Designing a minibinder against a MarR family regulator

The target is a MarR family transcriptional regulator from Acetobacteraceae: MTRPRKTPFLPEFRLEDSPFYWMGRISSMHGLKAERALKRAGVDNSQWKVLSALSQRDMSSLSQLMDAAILKQSTLTKVIQRMAADGLVHVATSQDDGRAIHITITDQGRATLERLRPEIARIFSFVFDDLSDSEMDALNARLRMIFEQLQRF

The starting design is a 90-residue minibinder: SLEEELEELKEKYQELAVLFVEVVNELTDISKEMKEFLANGGDPNSEEYQELLKKYNQLEDRLDEIADEMDDVSSDMEAIAEAIAEHAGQ

A model of the two together, with the target as the first chain:
């Protein structure tokens, strides 16, 4: 017999009772802890998200990057302009496909990610030191389910 | 018709996308020129550098306008696509 779950309908519901509260704080704090490494690499958090998405796909449309980085079009267009100016990406239109905007990572962009790798890995190892592989898999599975439900809303 | 409006918006978006890429490439070229000028010992207070900076800022402003128009067109296309889907569901 489990107790009813606290919900926002209840007057005693606190911010900390919501997983969204923690997810937001985790995302922000992770960014803050990575900030020094990002600054040394010459990128900010949004640029890091774009580079990471492009490393999984050498070429992405603007729409694909909006989805992968979870950025509004207005934010992403500014991020991409700066990254192109810094030589981290190339920008072109597709000659056949309605002139969709396509973005590719450059060798310099890949080198930037490689410089970040050891510092980012250190944060990951410190935070997740106590989790087993199975606990990590279960956590990721649950987070993915939550993300997919939000996408359907 | 809604379908004609959607097609017009798609064509406008395609034109904006081409302009966006052209301006981004111009900004990239100017940024490279500014970096090379300074790396070669150029004076950032010189008239030559200040002209490059002025062109850069003008193109940034134009890019903001293009990006804003892309956002507006995208929003309008989404609204019309939803209206078309609702009529098809009747």
């Amino acid at each position: 017999m489990t107790r009813p779950r606290k919900t926002p309908f209840l007057p005693e519901f606190r911010l900390e009772d919501s997983p969204f509260y923690w997810m937001g704080r985790i995302s922000s704090m992770h960014g803050l802890k990575a900030e020094r490494a990002l600054k040394r690499a010459g990128v900010d958090n949004s640029q890091w998200k774009v580079l990471s998405a492009l490393s999984q796909r050498d070429m992405s449309s603007l729409s694909q990057l909006m989805d992968a980085a979870i950025l509004k079009q207005s934010t992403l267009t500014k991020v991409i302009q700066r990254m192109a100016a810094d030589g981290l990406v190339h920008v072109a239109t597709s000659q056949d496909d309605g002139r969709a905007i396509h973005i590719t990572i450059t060798d310099q962009g890949r080198a930037t990610l490689e410089r970040l790798r050891p510092e980012i890995a250190r944060i990951f190892s410190f935070v997740f030191d106590d989790l087993s592989d199975s606990e990590m898999d279960a956590l990721n599975a649950r987070l993915r389910m939550i993300f997919e439900q939000l996408q359907r809303f | 018709s809604l379908e004609e409006e959607l097609e017009e918006l798609k064509e406008k978006y395609q034109e904006l996308a081409v302009l966006f890429v052209e301006v981004v490439n111009e900004l990239t070229d100017i940024s490279k020129e500014m970096k090379e000028f300074l790396a070669n010992g150029g004076d950032p207070n010189s008239e030559e550098y200040q002209e490059l900076l002025k062109k850069y800022n003008q193109l940034e402003d134009r890019l903001d306008e293009i990006a804003d128009e892309m956002d507006d067109v995208s929003s309008d296309m989404e609204a019309i696509a939803e209206a078309i889907a609702e009529h098809a569901g009747q």

The site on the target includes a helical stretch from Gln73 to Asp86, the nearby Leu62, the strand residues Val91, Ala92, Thr93, Arg99 and Ile101, and Gly98 in a loop. Helix 1 of the binder lies across both the strands and the helical stretch, and helix 2 runs beside target Gln73, Ser74 and Gln81.

All structures and outcomes here are computed predictions, and none is an experimental measurement. Each variant makes one change to the running best, which at first is the starting design, and a change is carried forward only if the variant scores above it.

1. E26Q removes the charge from Glu26, a helix 1 residue of the binder with no lasting contact with the target. The variant scores about level with the running best. Gln26 makes no stable contact either, so this charge appears to matter little to the interface.

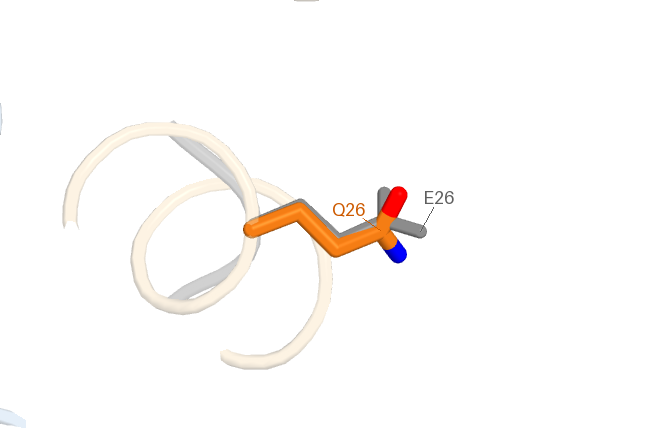
The E26Q change, with the old side chain in gray and the new one in orange; target residues, blue in close-ups, are too distant to appear here. Only one of the repeated predictions is pictured each time, with dashes for its possible hydrogen bonds; the text counts only contacts that most of the models share.

2. L63E puts an acid in place of binder Leu63, which rests against target Gln81 from helix 2. This variant scores far below the running best, and the prediction cannot place it on the target with confidence. A likely reason is that the position is partly buried, so a carboxylate gives up water there while the nonpolar packing of leucine is lost.

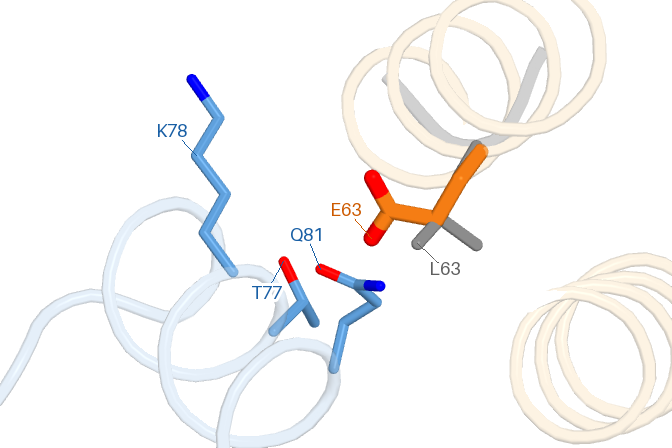
The L63E change, with target Thr77, Lys78 and Gln81.

3. M70F places an aromatic ring on helix 2, where binder Met70 only grazes target Leu62, Gln73 and Ile101. It scores below the running best. Phe70 sits against target Gln73 and Ile101, and binder Ala67 now meets target Ser74. However, binder Val21 loses its contact with target Ile101, and binder Asp71 loses its hydrogen bond to target Gln73. The rigid ring seems to make its contacts at the expense of its neighbours.

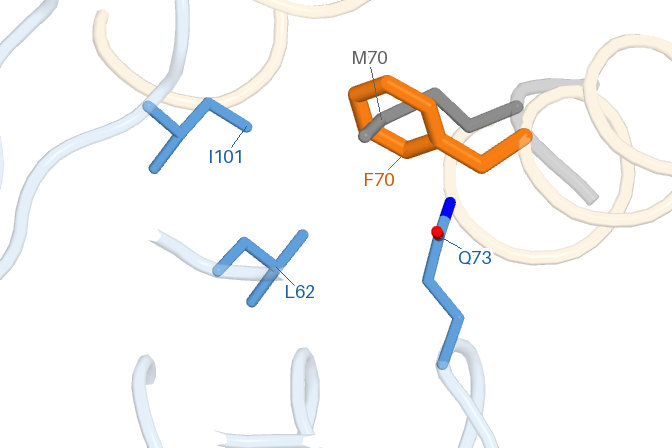
The M70F change, with target Leu62, Gln73 and Ile101.

4. D64P replaces binder Asp64, a helix 2 residue in faint contact with target Lys78. The result scores far below the running best. Pro64 has no stable partner on the target, and contacts also vanish on helix 1: binder Val18 leaves target Arg99, and binder Thr28 leaves target Ala84. Proline lacks the backbone NH that helical hydrogen bonding needs, so it probably distorts helix 2 and shifts how the whole binder sits.

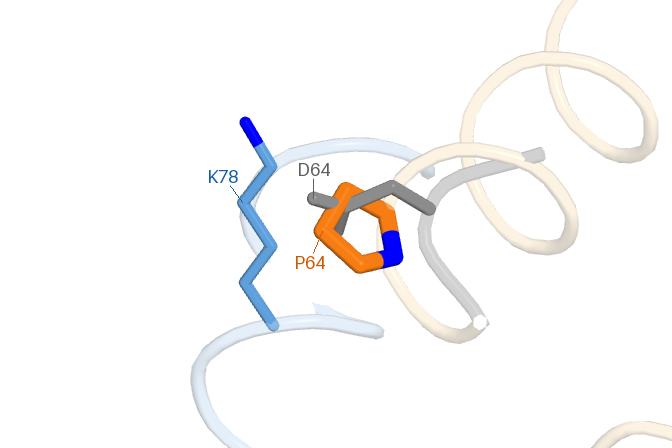
The D64P change, with target Lys78.

5. A17E lengthens and charges binder Ala17, whose methyl group on helix 1 lies against target Ile101. The variant scores below the running best. Glu17 touches target Ala100 and Ile101 and hydrogen bonds to the Ile101 backbone, while binder Gln14 loses its contact with target Gly98. The new bond probably fails to repay the cost of fitting a larger, charged group beside a nonpolar side chain.

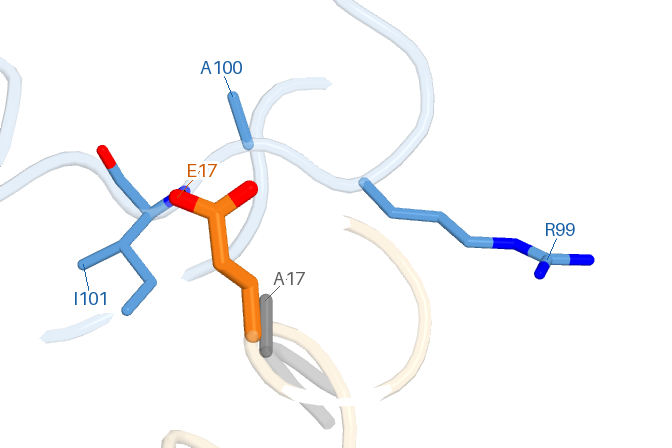
The A17E change, with target Arg99, Ala100 and Ile101.

6. S31A takes the hydroxyl off binder Ser31, which just brushes target Ala85 from helix 1. There is little to choose between this variant and the running best. Ala31 settles against target Ala85, but such a small nonpolar contact apparently adds too little to matter, and serine stays.

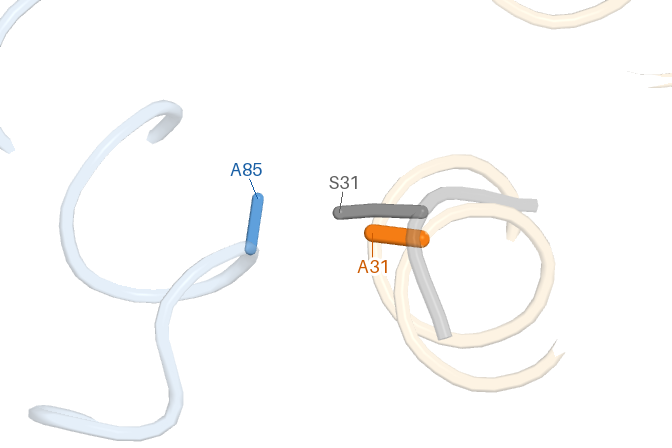
The S31A change, with target Ala85.

7. V24T swaps a methyl for a hydroxyl at binder Val24, which meets target Gln81 and Val91 from helix 1. It scores about the same as the running best. Thr24 keeps the contact with Val91 but not with Gln81, and binder Tyr13 gains packing against target Gln73. Threonine has nearly the shape of valine, which may be why it is tolerated.

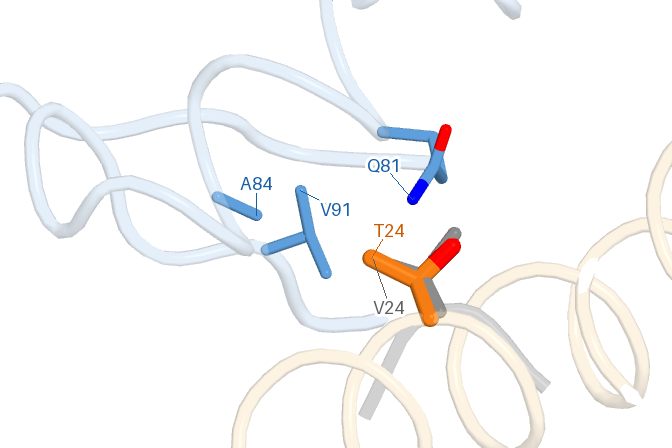
The V24T change, with target Gln81, Ala84 and Val91.

8. S31L returns to binder Ser31 and its light touch on target Ala85, this time with a larger nonpolar side chain. The variant scores far below the running best, and no reliable arrangement of the complex emerges. Since serine and alanine both fit, size is the likely trouble: the binder may pass too close to the target helix here to leave room for leucine.

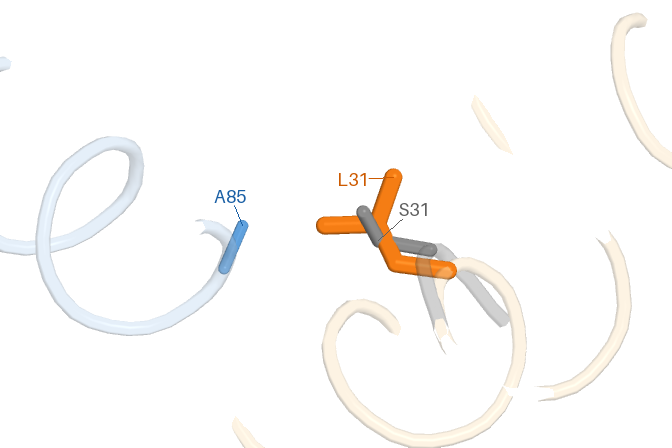
The S31L change, overlaid on the pose of the running best, with target Ala85.

9. E51A trims binder Glu51, a helix 2 residue that holds no regular contact with the target. The variant scores on a par with the running best. Ala51 does not engage the target either, as expected for a position outside the interface.

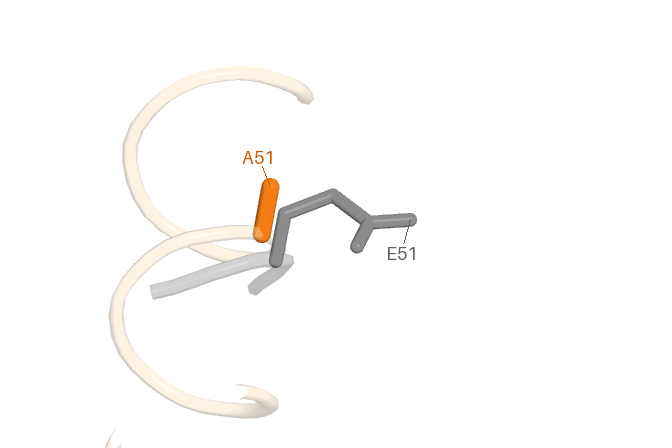
The E51A change, with no target residue near enough to draw.

10. L63I moves the branch point of binder Leu63, the helix 2 residue lying against target Gln81. This variant scores above the running best and takes its place. Ile63 still meets Gln81. Elsewhere, binder Tyr13 gains packing against target Gln73, and binder Ser31 and Asp71 form hydrogen bonds to the backbone of target Ala85 and Ser74, respectively. Binder Tyr56 loses its hydrogen bond to target Gln81. A different shape that remains nonpolar seems to let the binder seat better along the target helix.

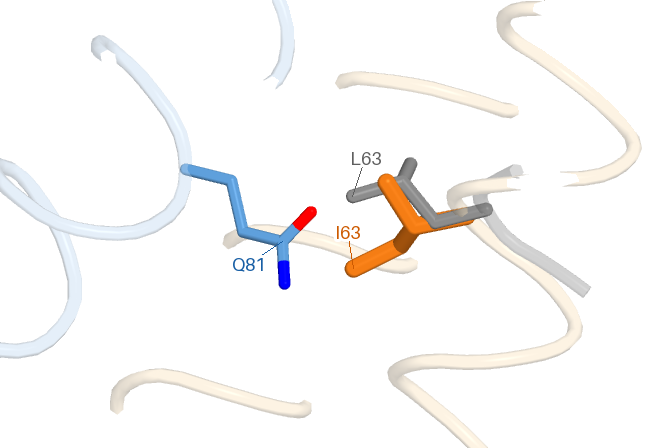
The L63I change, with target Gln81.

11. Q14E, made on the design that now carries Ile63, adds a charge at binder Gln14. This helix 1 residue touches target Gly98 and Arg99 and hydrogen bonds to the Gly98 backbone. The variant scores roughly even with the running best. Glu14 still touches both residues but loses the hydrogen bond, and no salt bridge to Arg99 appears. General attraction to the arginine may offset the lost bond.

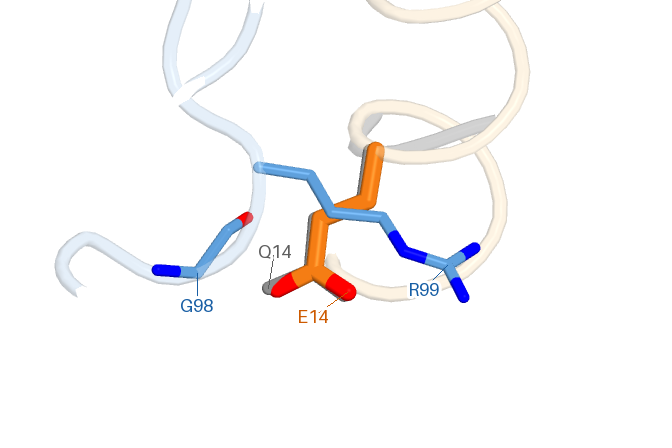
The Q14E change, with target Gly98 and Arg99.

12. E60G removes the side chain of binder Glu60, which only skims target Gln81 from helix 2. It scores below the running best. Gly60 has no lasting target contact, and binder Asp71 gains a hydrogen bond to target Ser74, so the contacts do not readily explain the drop. Glycine favors helices poorly, and a less stable helix 2 is a plausible cause.

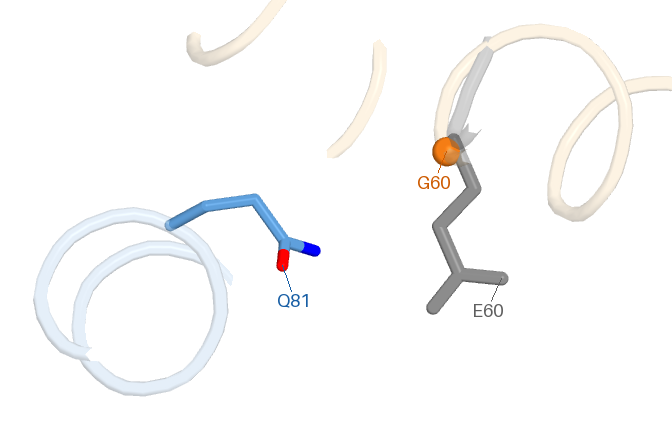
The E60G change, with target Gln81.

13. A67I enlarges binder Ala67, a helix 2 residue that scarcely reaches target Thr77. The variant and the running best score about alike, so alanine stays. Ile67 lies against target Ser74, Thr77 and Lys78, but binder Asp71 loses its hydrogen bonds to target Gln73 and to the backbone of target Ser74. The added packing and the lost polar contacts appear to cancel.

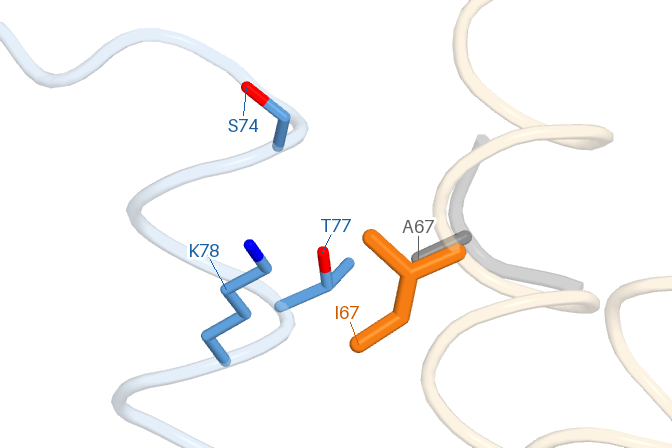
The A67I change, with target Ser74, Thr77 and Lys78.

14. M70I puts a beta-branched side chain at binder Met70, whose backbone hydrogen bonds to target Gln73 in the running best. The variant scores far below that design. Ile70 touches Gln73 without the backbone bond, and binder Tyr13 loses both its hydrogen bond to Gln73 and its packing there. As with phenylalanine, a less flexible side chain than methionine seems to disturb the polar contacts around this target residue.

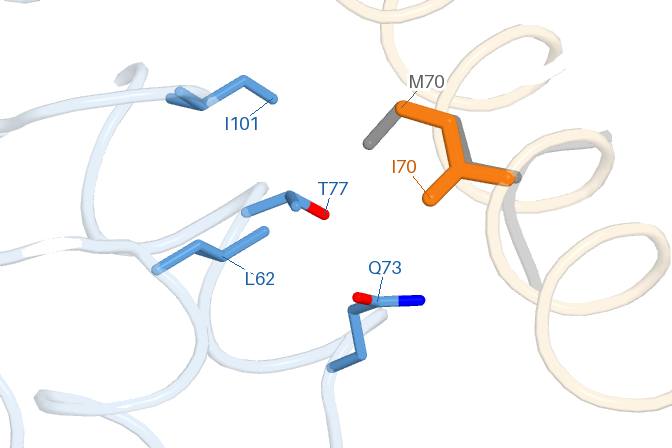
The M70I change, with target Leu62, Gln73, Thr77 and Ile101.

15. I63F brings an aromatic ring to binder Ile63, which contacts target Gln81. It scores above the running best and replaces it. Phe63 keeps the contact with Gln81 and extends to target Thr77 and Lys78, although binder Asp71 loses its hydrogen bond to the backbone of target Ser74. The broad ring probably covers the nonpolar parts of these side chains across a turn of the target helix, which also fits the poor showing of glutamate at this position.

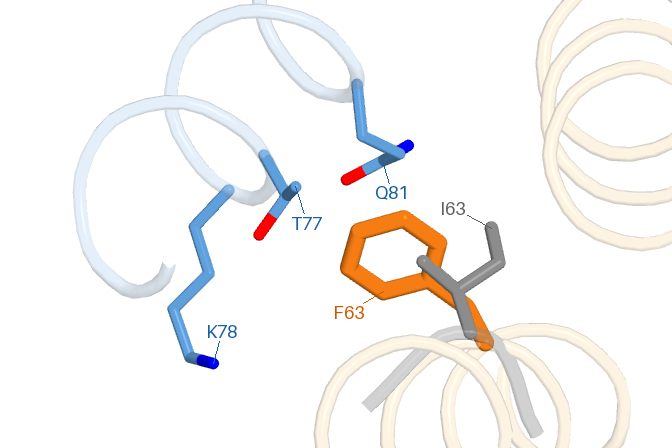
The I63F change, with target Thr77, Lys78 and Gln81.

The best design overall differs from the start only by L63F, reached by way of isoleucine. It scores far above the starting design, and its interface is predicted with confidence.

Its sequence is: SLEEELEELKEKYQELAVLFVEVVNELTDISKEMKEFLANGGDPNSEEYQELLKKYNQLEDRFDEIADEMDDVSSDMEAIAEAIAEHAGQ

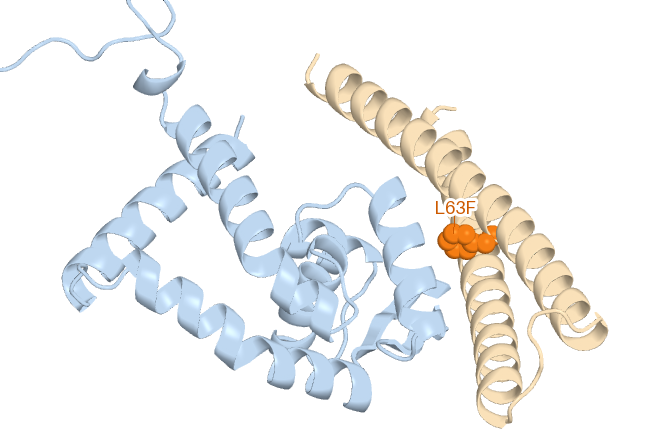
The whole final complex, with the target in pale blue, the binder in pale orange and the side chain changed by L63F as orange spheres.

What does this target want from a binder? The predictions favor a largely nonpolar face on helix 1. Binder Ala17, Phe20 and Val21 gather around target Ile101, with Phe20 also reaching target Thr77 and Val21 covering the target strand from Val91 to Thr93. Binder Val18 lies against target Arg99, and binder Val24 and Leu27 meet target Gln81. On either side, binder Gln14 and Thr28 hydrogen bond to the backbone of target Gly98 and Ala84, respectively. Many of these positions are never varied, so their roles rest on the modelled structure alone.

On helix 2, the predictions favor a large nonpolar side chain at binder position 63, facing target Thr77, Lys78 and Gln81: phenylalanine scores above isoleucine, and isoleucine above leucine. They also favor keeping the polar network around target Gln73, which in the final design involves binder Tyr13, Asp71, the backbone of Met70 and the binder's own Ser74. Flexible methionine suits position 70 better than either replacement tried.

The predictions disfavor an acid at binder position 17 or 63, a side chain as bulky as leucine at 31, and helix-breaking residues such as glycine at 60 or proline at 64. The changes tried at 14, 24 and 67, and those away from the interface at 26 and 51, make little predicted difference. Added packing appears to help only when it fits the available space and spares the main contacts around it.